Engineer: The target is a glycine cleavage system transcriptional repressor from Gammaproteobacteria, possibly just one domain.

Target sequence: MNYLVVCALGEKQPGIVYELSKLASQTGCNIVESRMTTMGREFSLMMLLQGEWNALAKMEHQVPVVATRLGLTTMIKRTTEAAPQADAIPYRLQITAKDNPGIIGDIAEFLAEHQIPIIELNSDSFTPPHSGTAMVRLTLVIHVPGHARIADLREEFTNFCDDRNLDAIMEPYGQIV

Starting 63-residue minibinder: SAAELQRAFEQRMREVEQARREGVISDKLAGNFKNNLEGAQPNPRDLAFLIQFIKQRLEKAYQ

Modelled complex:
Amino acid sequence: MNYLVVCALGEKQPGIVYELSKLASQTGCNIVESRMTTMGREFSLMMLLQGEWNALAKMEHQVPVVATRLGLTTMIKRTTEAAPQADAIPYRLQITAKDNPGIIGDIAEFLAEHQIPIIELNSDSFTPPHSGTAMVRLTLVIHVPGHARIADLREEFTNFCDDRNLDAIMEPYGQIV
Amino acid sequence: SAAELQRAFEQRMREVEQARREGVISDKLAGNFKNNLEGAQPNPRDLAFLIQFIKQRLEKAYQ
Repeated sequence: MNYLVVCALGEKQPGIVYELSKLASQTGCNIVESRMTTMGREFSLMMLLQGEWNALAKMEHQVPVVATRLGLTTMIKRTTEAAPQADAIPYRLQITAKDNPGIIGDIAEFLAEHQIPIIELNSDSFTPPHSGTAMVRLTLVIHVPGHARIADLREEFTNFCDDRNLDAIMEPYGQIV
Repeated sequence: SAAELQRAFEQRMREVEQARREGVISDKLAGNFKNNLEGAQPNPRDLAFLIQFIKQRLEKAYQ
């Protein structure tokens, strides 16, 4: 099965998602996964498409045409689906802390040292009105490898956060209700 | 209840071992599933999640 990743960046405007989704449908590609958001004045998107080799080739040809019309910068890459790991356990980390330039790097280092991939990271800055102190809220989705013991990871993560005065929650995250 | 959770844990452990014996899952995957269940015991929310997570993975493996 063939896959294509399409990334797009450009100024916010209505209809970007509609136009790109319509194009995927018209070329015979299925959108397997997508991430779409606004950041500042820009709209950003990443889509994983699945289709026959020829359908993906049409998408590769047509995306630049639609992108030019919409004023989007794009990147396109042929790829494969990641092998599923039946024993990788999804967890969510929620971290609130004083906004500090090294905090994301420190968390990424902790996770890398434990061989834990970050699947998604979202960060938001805010300033509570009564304190005036810039704060950051991080939400991460991670996949804990099957050989890791959750209790040990929780303890180490708690110690890591305590040492850095981070307010954090680690909880199972799943498609299972 | 804690007793219900303990019974579910024990049942899932037995089901993982049976799937291994039947060749439905590999020795490595079965070992990791047991490690996950045992590692989750200190936290009831982790354990409840893993019991269901592994149940669904076993169901898929038998299909």

Where is the site?

Analyst: The binder's second and third helices face three target stretches: Ala86 to Tyr91, Val144 to Arg154, and Glu171 to Val177. Every structure and binding verdict here comes from computation, not experiment.

Engineer: Each candidate mutates the baseline, our best binder so far. Is binding lost with p.Asn32Tyr?

Analyst: Yes, predicted binding declines. Tyrosine still rests against target Asp87 and Gly146 and reaches His147, but gives up asparagine's hydrogen bond to Asp87. The extra packing apparently cannot compensate.

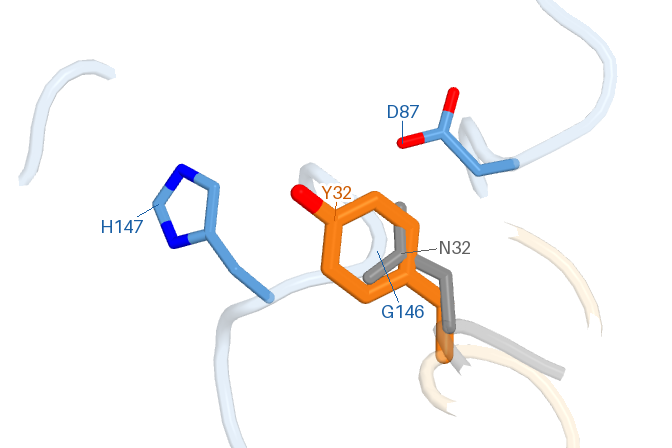
Binder p.Asn32Tyr, old side chain gray and new orange, with target Asp87, Gly146 and His147 in blue. Here and below, any dashes link polar atoms that lie close in one sampled model; some don't hold up in repeat predictions, and the text doesn't count them.

Engineer: How does p.Asp46Ser with p.Gln52Asn look for binding?

Analyst: Poor; modelled binding deteriorates sharply, with no reliable pose. Binder Asp46 hydrogen-bonds to target Tyr91 and forms a salt bridge with Arg154, while binder Gln52 only grazes target Ile176. Losing the carboxylate is the likelier cause, though this candidate cannot separate the mutations.

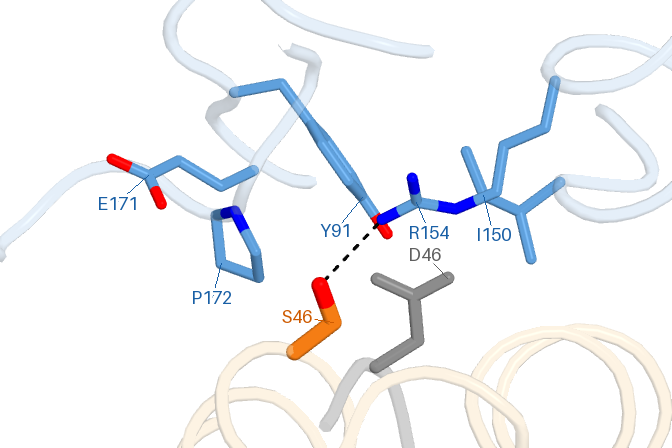
Binder p.Asp46Ser with target Tyr91, Ile150 and Arg154.

Engineer: Does p.Phe33Gly with p.Leu50Lys improve affinity?

Analyst: No, predicted affinity drops. Glycine loses the ring's packing against target Ala86 and Asp87. Lysine keeps leucine's contact with target Ile89 and adds hydrogen bonds to the Gly146 and Ala148 backbone, but the binder shifts. Either mutation could be responsible.

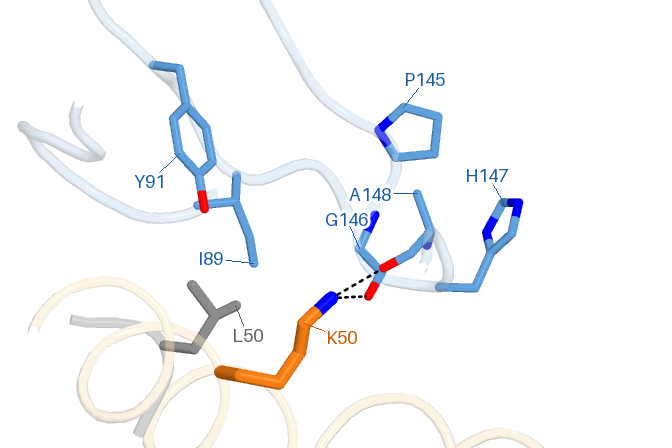
Binder p.Leu50Lys with target Ile89, Gly146 and Ala148.

Engineer: Pick the word for binding with p.Leu29Met plus p.Asn36Gln: stronger or weaker?

Analyst: Stronger, as modelled, so both enter the baseline. Methionine covers target Ala86 and Asp87 as leucine does. Glutamine keeps asparagine's packing against target Ile89 and Gly146 and adds a hydrogen bond to Asp87's backbone, plausibly through its longer reach.

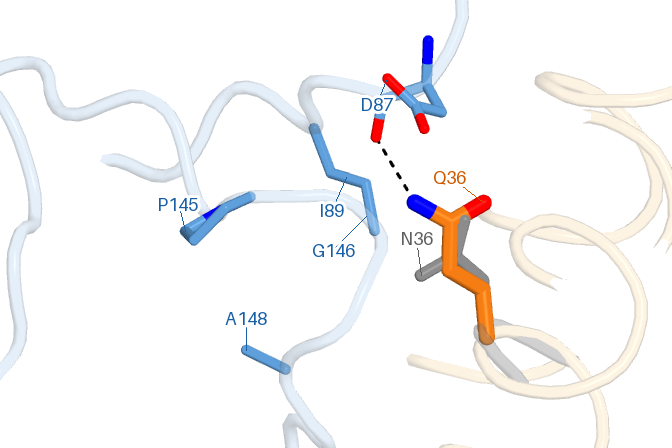
Binder p.Asn36Gln with target Asp87, Ile89 and Gly146.

Engineer: Consider p.Phe33His. Does it raise, lower or preserve binding?

Analyst: It lowers predicted binding. Phenylalanine lies against target Asp87, whereas the smaller, more polar histidine hardly reaches it, suggesting that a full hydrophobic ring fits better.

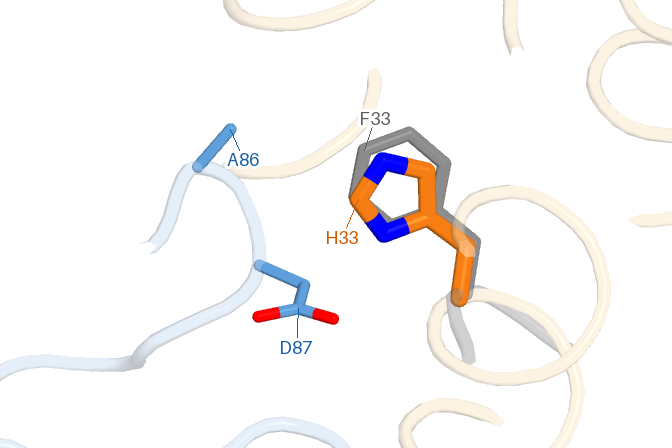
Binder p.Phe33His with target Ala86 and Asp87.

Engineer: I'm deciding whether to order p.Ala40His. Does it bind better or worse than the baseline?

Analyst: Worse; expected binding drops. Neither side chain makes much contact, but binder Pro42 leaves target Ala151 and binder Asn35 loses its bond to target Gly146. Despite new contacts elsewhere, the added bulk may unsettle its neighbors.

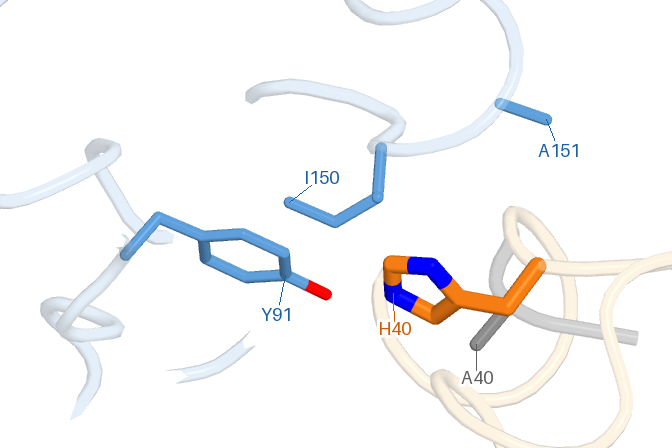
Binder p.Ala40His with target Tyr91, Ile150 and Ala151.

Engineer: Is binding lost with p.Asn43Glu?

Analyst: No, predicted binding improves, and Glu43 joins the baseline. In this binder loop, asparagine brushes target Arg154 and glutamate holds no consistent contact. Longer-range attraction to the arginine is possible, but the contacts don't explain the gain.

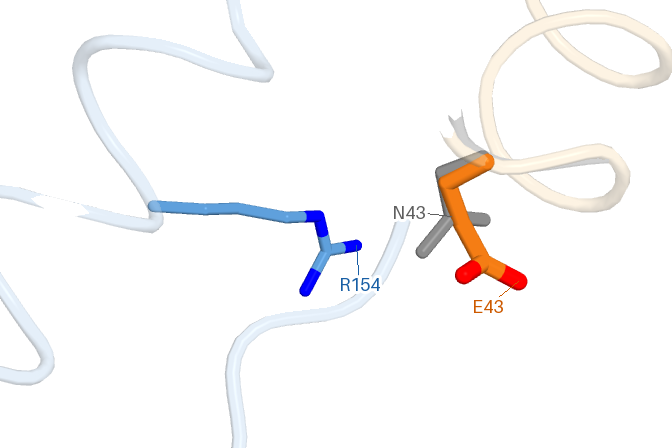
Binder p.Asn43Glu with target Arg154.

Engineer: How does p.Gly39Ser look?

Analyst: Poor; computed binding deteriorates. Serine keeps glycine's backbone hydrogen bond with target Ala151 and adds contacts with Arg149 and Ile150. However, binder Glu38 loses its salt bridge to target Arg149, perhaps because serine crowds the arginine.

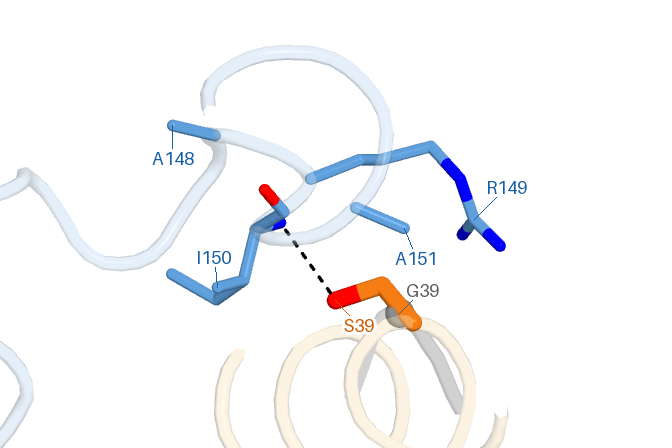
Binder p.Gly39Ser with target Arg149, Ile150 and Ala151.

Engineer: Does p.Phe53Leu improve affinity?

Analyst: No, modelled affinity drops. From helix 3, phenylalanine spans target Ile89, Pro90 and Ile176, while leucine reaches only Ile89. This hydrophobic patch seems to need the ring's breadth.

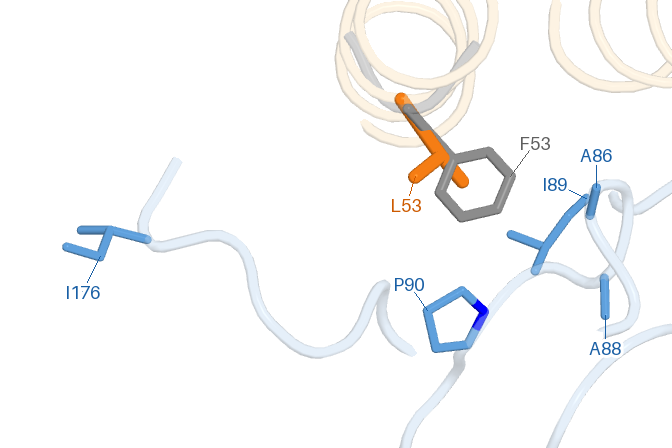
Binder p.Phe53Leu with target Ile89, Pro90 and Ile176.

Engineer: Is binding stronger or weaker with p.Glu38Asp?

Analyst: Much weaker, by prediction. Both acids form the salt bridge with target Arg149, and binder Phe33 loses touch with target Ala86. The shorter side chain might strain the pairing, but the contacts don't explain so large a fall.

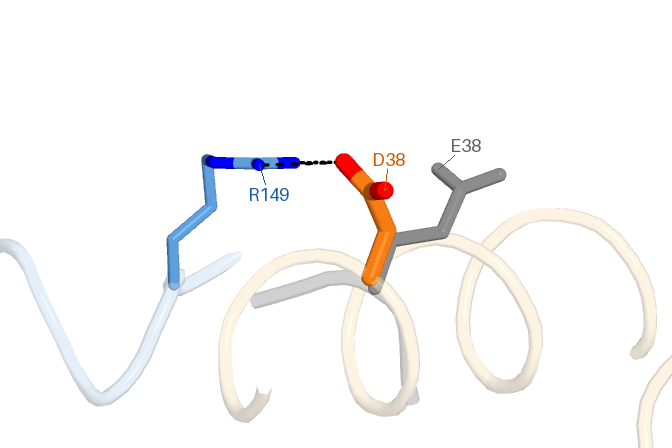
Binder p.Glu38Asp with target Arg149.

Engineer: Consider p.Gly39Tyr. Does it raise, lower or preserve binding?

Analyst: It greatly lowers computed binding. Tyrosine engages target Arg149, but the backbone bond with Ala151 disappears, as do binder Asn35's bonds to the target backbone from Gly146 to Ala148. The ring probably pushes helix 2 away from that loop.

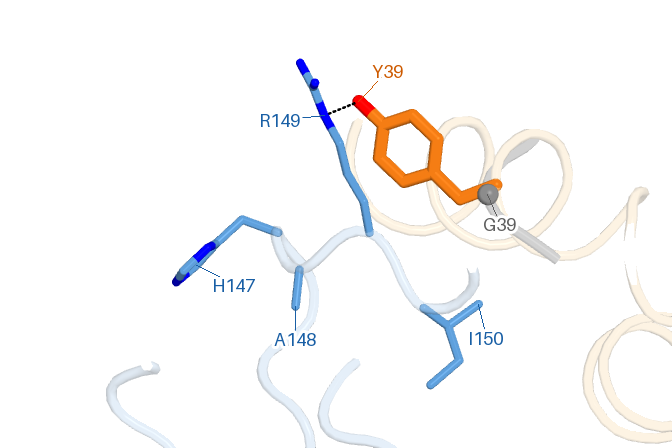
Binder p.Gly39Tyr with target His147, Ala148 and Arg149.

Engineer: If I order p.Asn32Ala with p.Glu38Arg, should I expect better or worse binding?

Analyst: Far worse, the predictions say. Alanine cannot keep the hydrogen bond to target Asp87, and arginine replaces the salt bridge to target Arg149 with a glancing contact between like charges. Both may contribute.

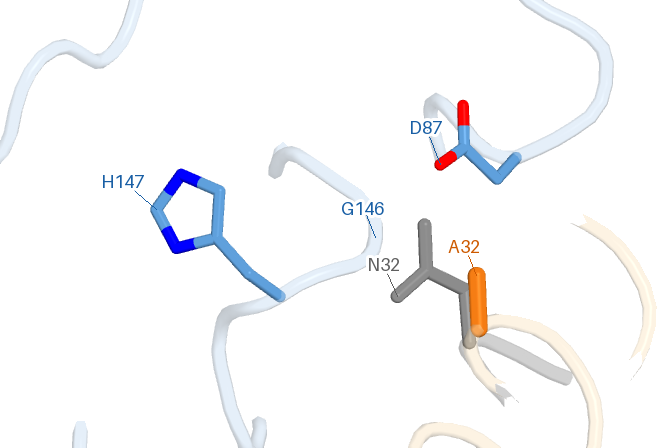
Binder p.Asn32Ala with target Asp87, Gly146 and His147.

Engineer: Is binding lost with p.Asp46Val?

Analyst: Yes, predicted binding declines steeply, leaving no trustworthy pose. Valine can supply neither the hydrogen bond to target Tyr91 nor the salt bridge to Arg154. This single mutation supports the earlier suspicion that the carboxylate matters.

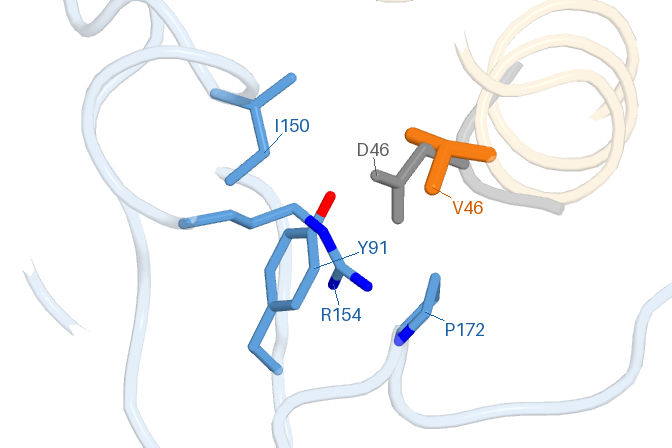
Binder p.Asp46Val with target Tyr91, Ile150 and Arg154.

Engineer: How does p.Ser1Gly with p.Gly39Ser look?

Analyst: Poor; modelled binding deteriorates. Binder position 1 has no lasting target contact either way. Serine at 39 again presses on target Arg149, which loses its salt bridge, and here the backbone bond to target Ala151 goes too. The outcome resembles p.Gly39Ser alone.

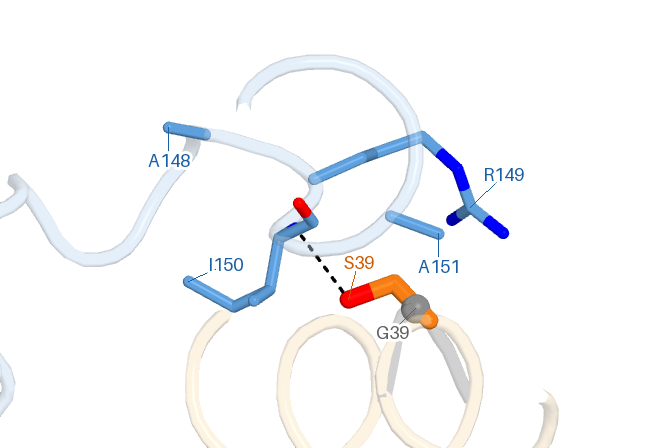
Binder p.Gly39Ser with target Arg149, Ile150 and Ala151.

Engineer: Does p.Met29Leu improve affinity?

Analyst: Yes, predicted affinity improves, and leucine returns to the baseline. Both residues sit against target Ala86 and Asp87, so the contacts don't say why. The reversal does suggest that p.Asn36Gln drives the earlier paired gain.

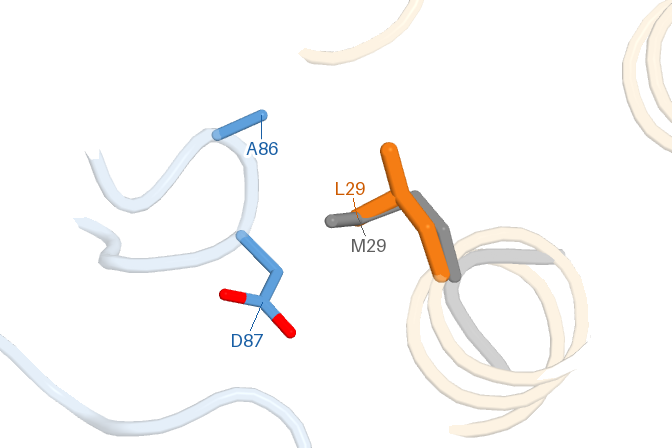
Binder p.Met29Leu with target Ala86 and Asp87.

Engineer: Stronger or weaker for p.Gln36Asp with p.Phe49Tyr?

Analyst: Much weaker in the model, with no dependable pose. Aspartate lacks the amide that donates a hydrogen bond to target Asp87's backbone, and brings a like charge near that residue. Tyrosine adds a hydroxyl where phenylalanine nestles among target Ile89, Pro172, Tyr173 and Ile176. Neither can be blamed separately.

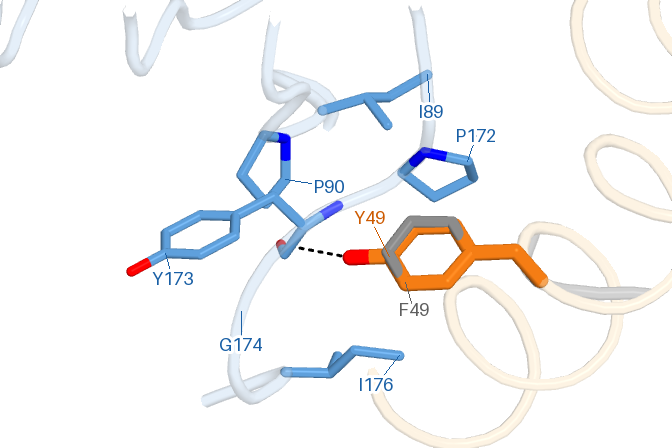
Binder p.Phe49Tyr with target Ile89, Pro172, Tyr173 and Ile176.

Engineer: Consider p.Asn32Gly with p.Glu43Asn. Is binding raised, lowered or preserved?

Analyst: Lowered greatly, as computed. Glycine loses the hydrogen bond to target Asp87 and most of the packing there, and may loosen the helix. Binder position 43 only skims target Arg154 either way, but that mutation undoes an earlier gain, so both may count.

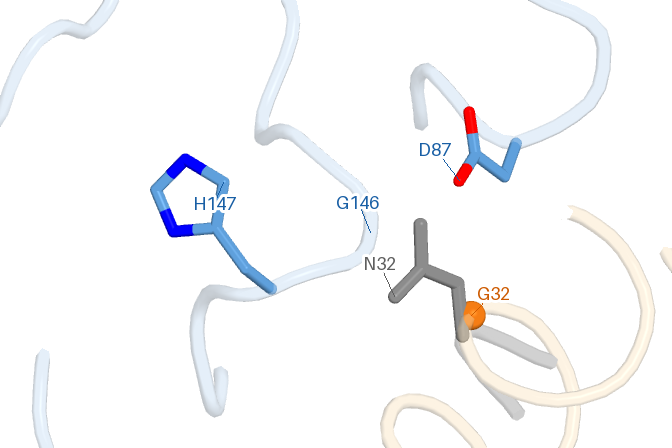
Binder p.Asn32Gly with target Asp87, Gly146 and His147.

Engineer: I'm weighing an order for p.Gln36Ser. Better or worse than the baseline?

Analyst: Far worse; expected binding drops sharply. Serine seems too short to bridge the site, losing the bond to target Asp87's backbone and the packing against Ile89. Binder Asn35 also loses its bonds to target Gly146 and Ala148.

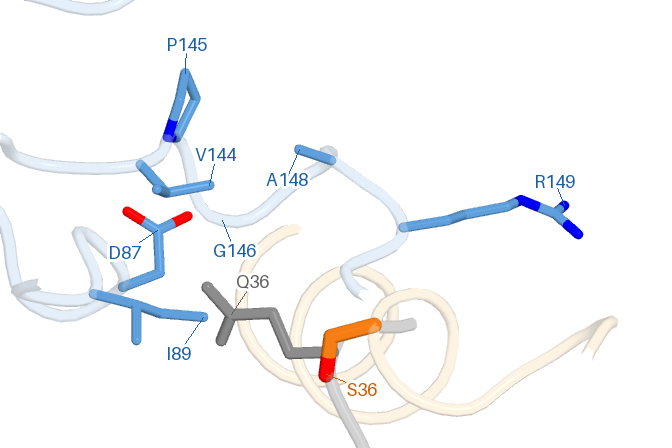
Binder p.Gln36Ser with target Asp87, Ile89 and Gly146.

Engineer: Which design comes out best?

Analyst: The one carrying p.Asn36Gln and p.Asn43Glu. Its predicted binding is far better than the starting design's, and its interface is modelled with confidence.

Final sequence: SAAELQRAFEQRMREVEQARREGVISDKLAGNFKNQLEGAQPEPRDLAFLIQFIKQRLEKAYQ

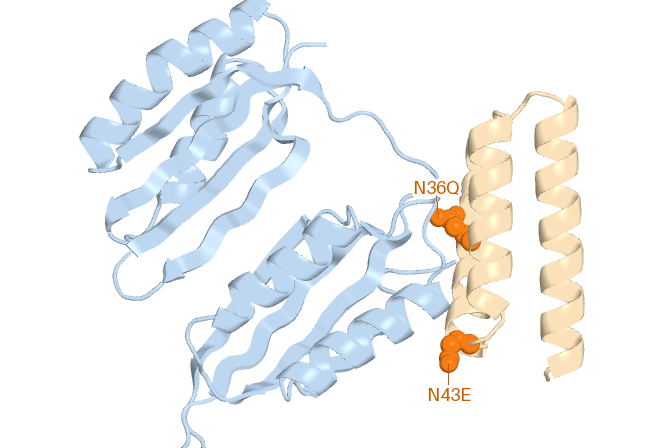
The final complex, target pale blue and binder pale orange, with the side chains changed from the start as orange spheres.

Engineer: What does this target want from a binder?

Analyst: On helix 2, the predictions favor amides with suitable reach: Asn32 and Gln36 bonding to target Asp87, and Asn35 to the target backbone from Gly146 to Ala148. They favor hydrophobic Leu29 and Phe33 against target Ala86 and Asp87, the longer acid Glu38 facing target Arg149, and tiny Gly39 beside target Ala151. In the following loop, glutamate is preferred at 43, for unclear reasons.

On helix 3, they favor Asp46's carboxylate between target Tyr91 and Arg154, with Phe49 and Phe53 covering the hydrophobic surface around target Ile89. The case for Asn35 rests on contacts alone, and Phe49 changes only in a pair.

They disfavor bulk at binder positions 39 and 40, shorter side chains at 36 and 38, smaller ones at 33 and 53, and losing the amide at 32 or the acid at 46. New contacts tend not to pay when they displace established hydrogen bonds or salt bridges.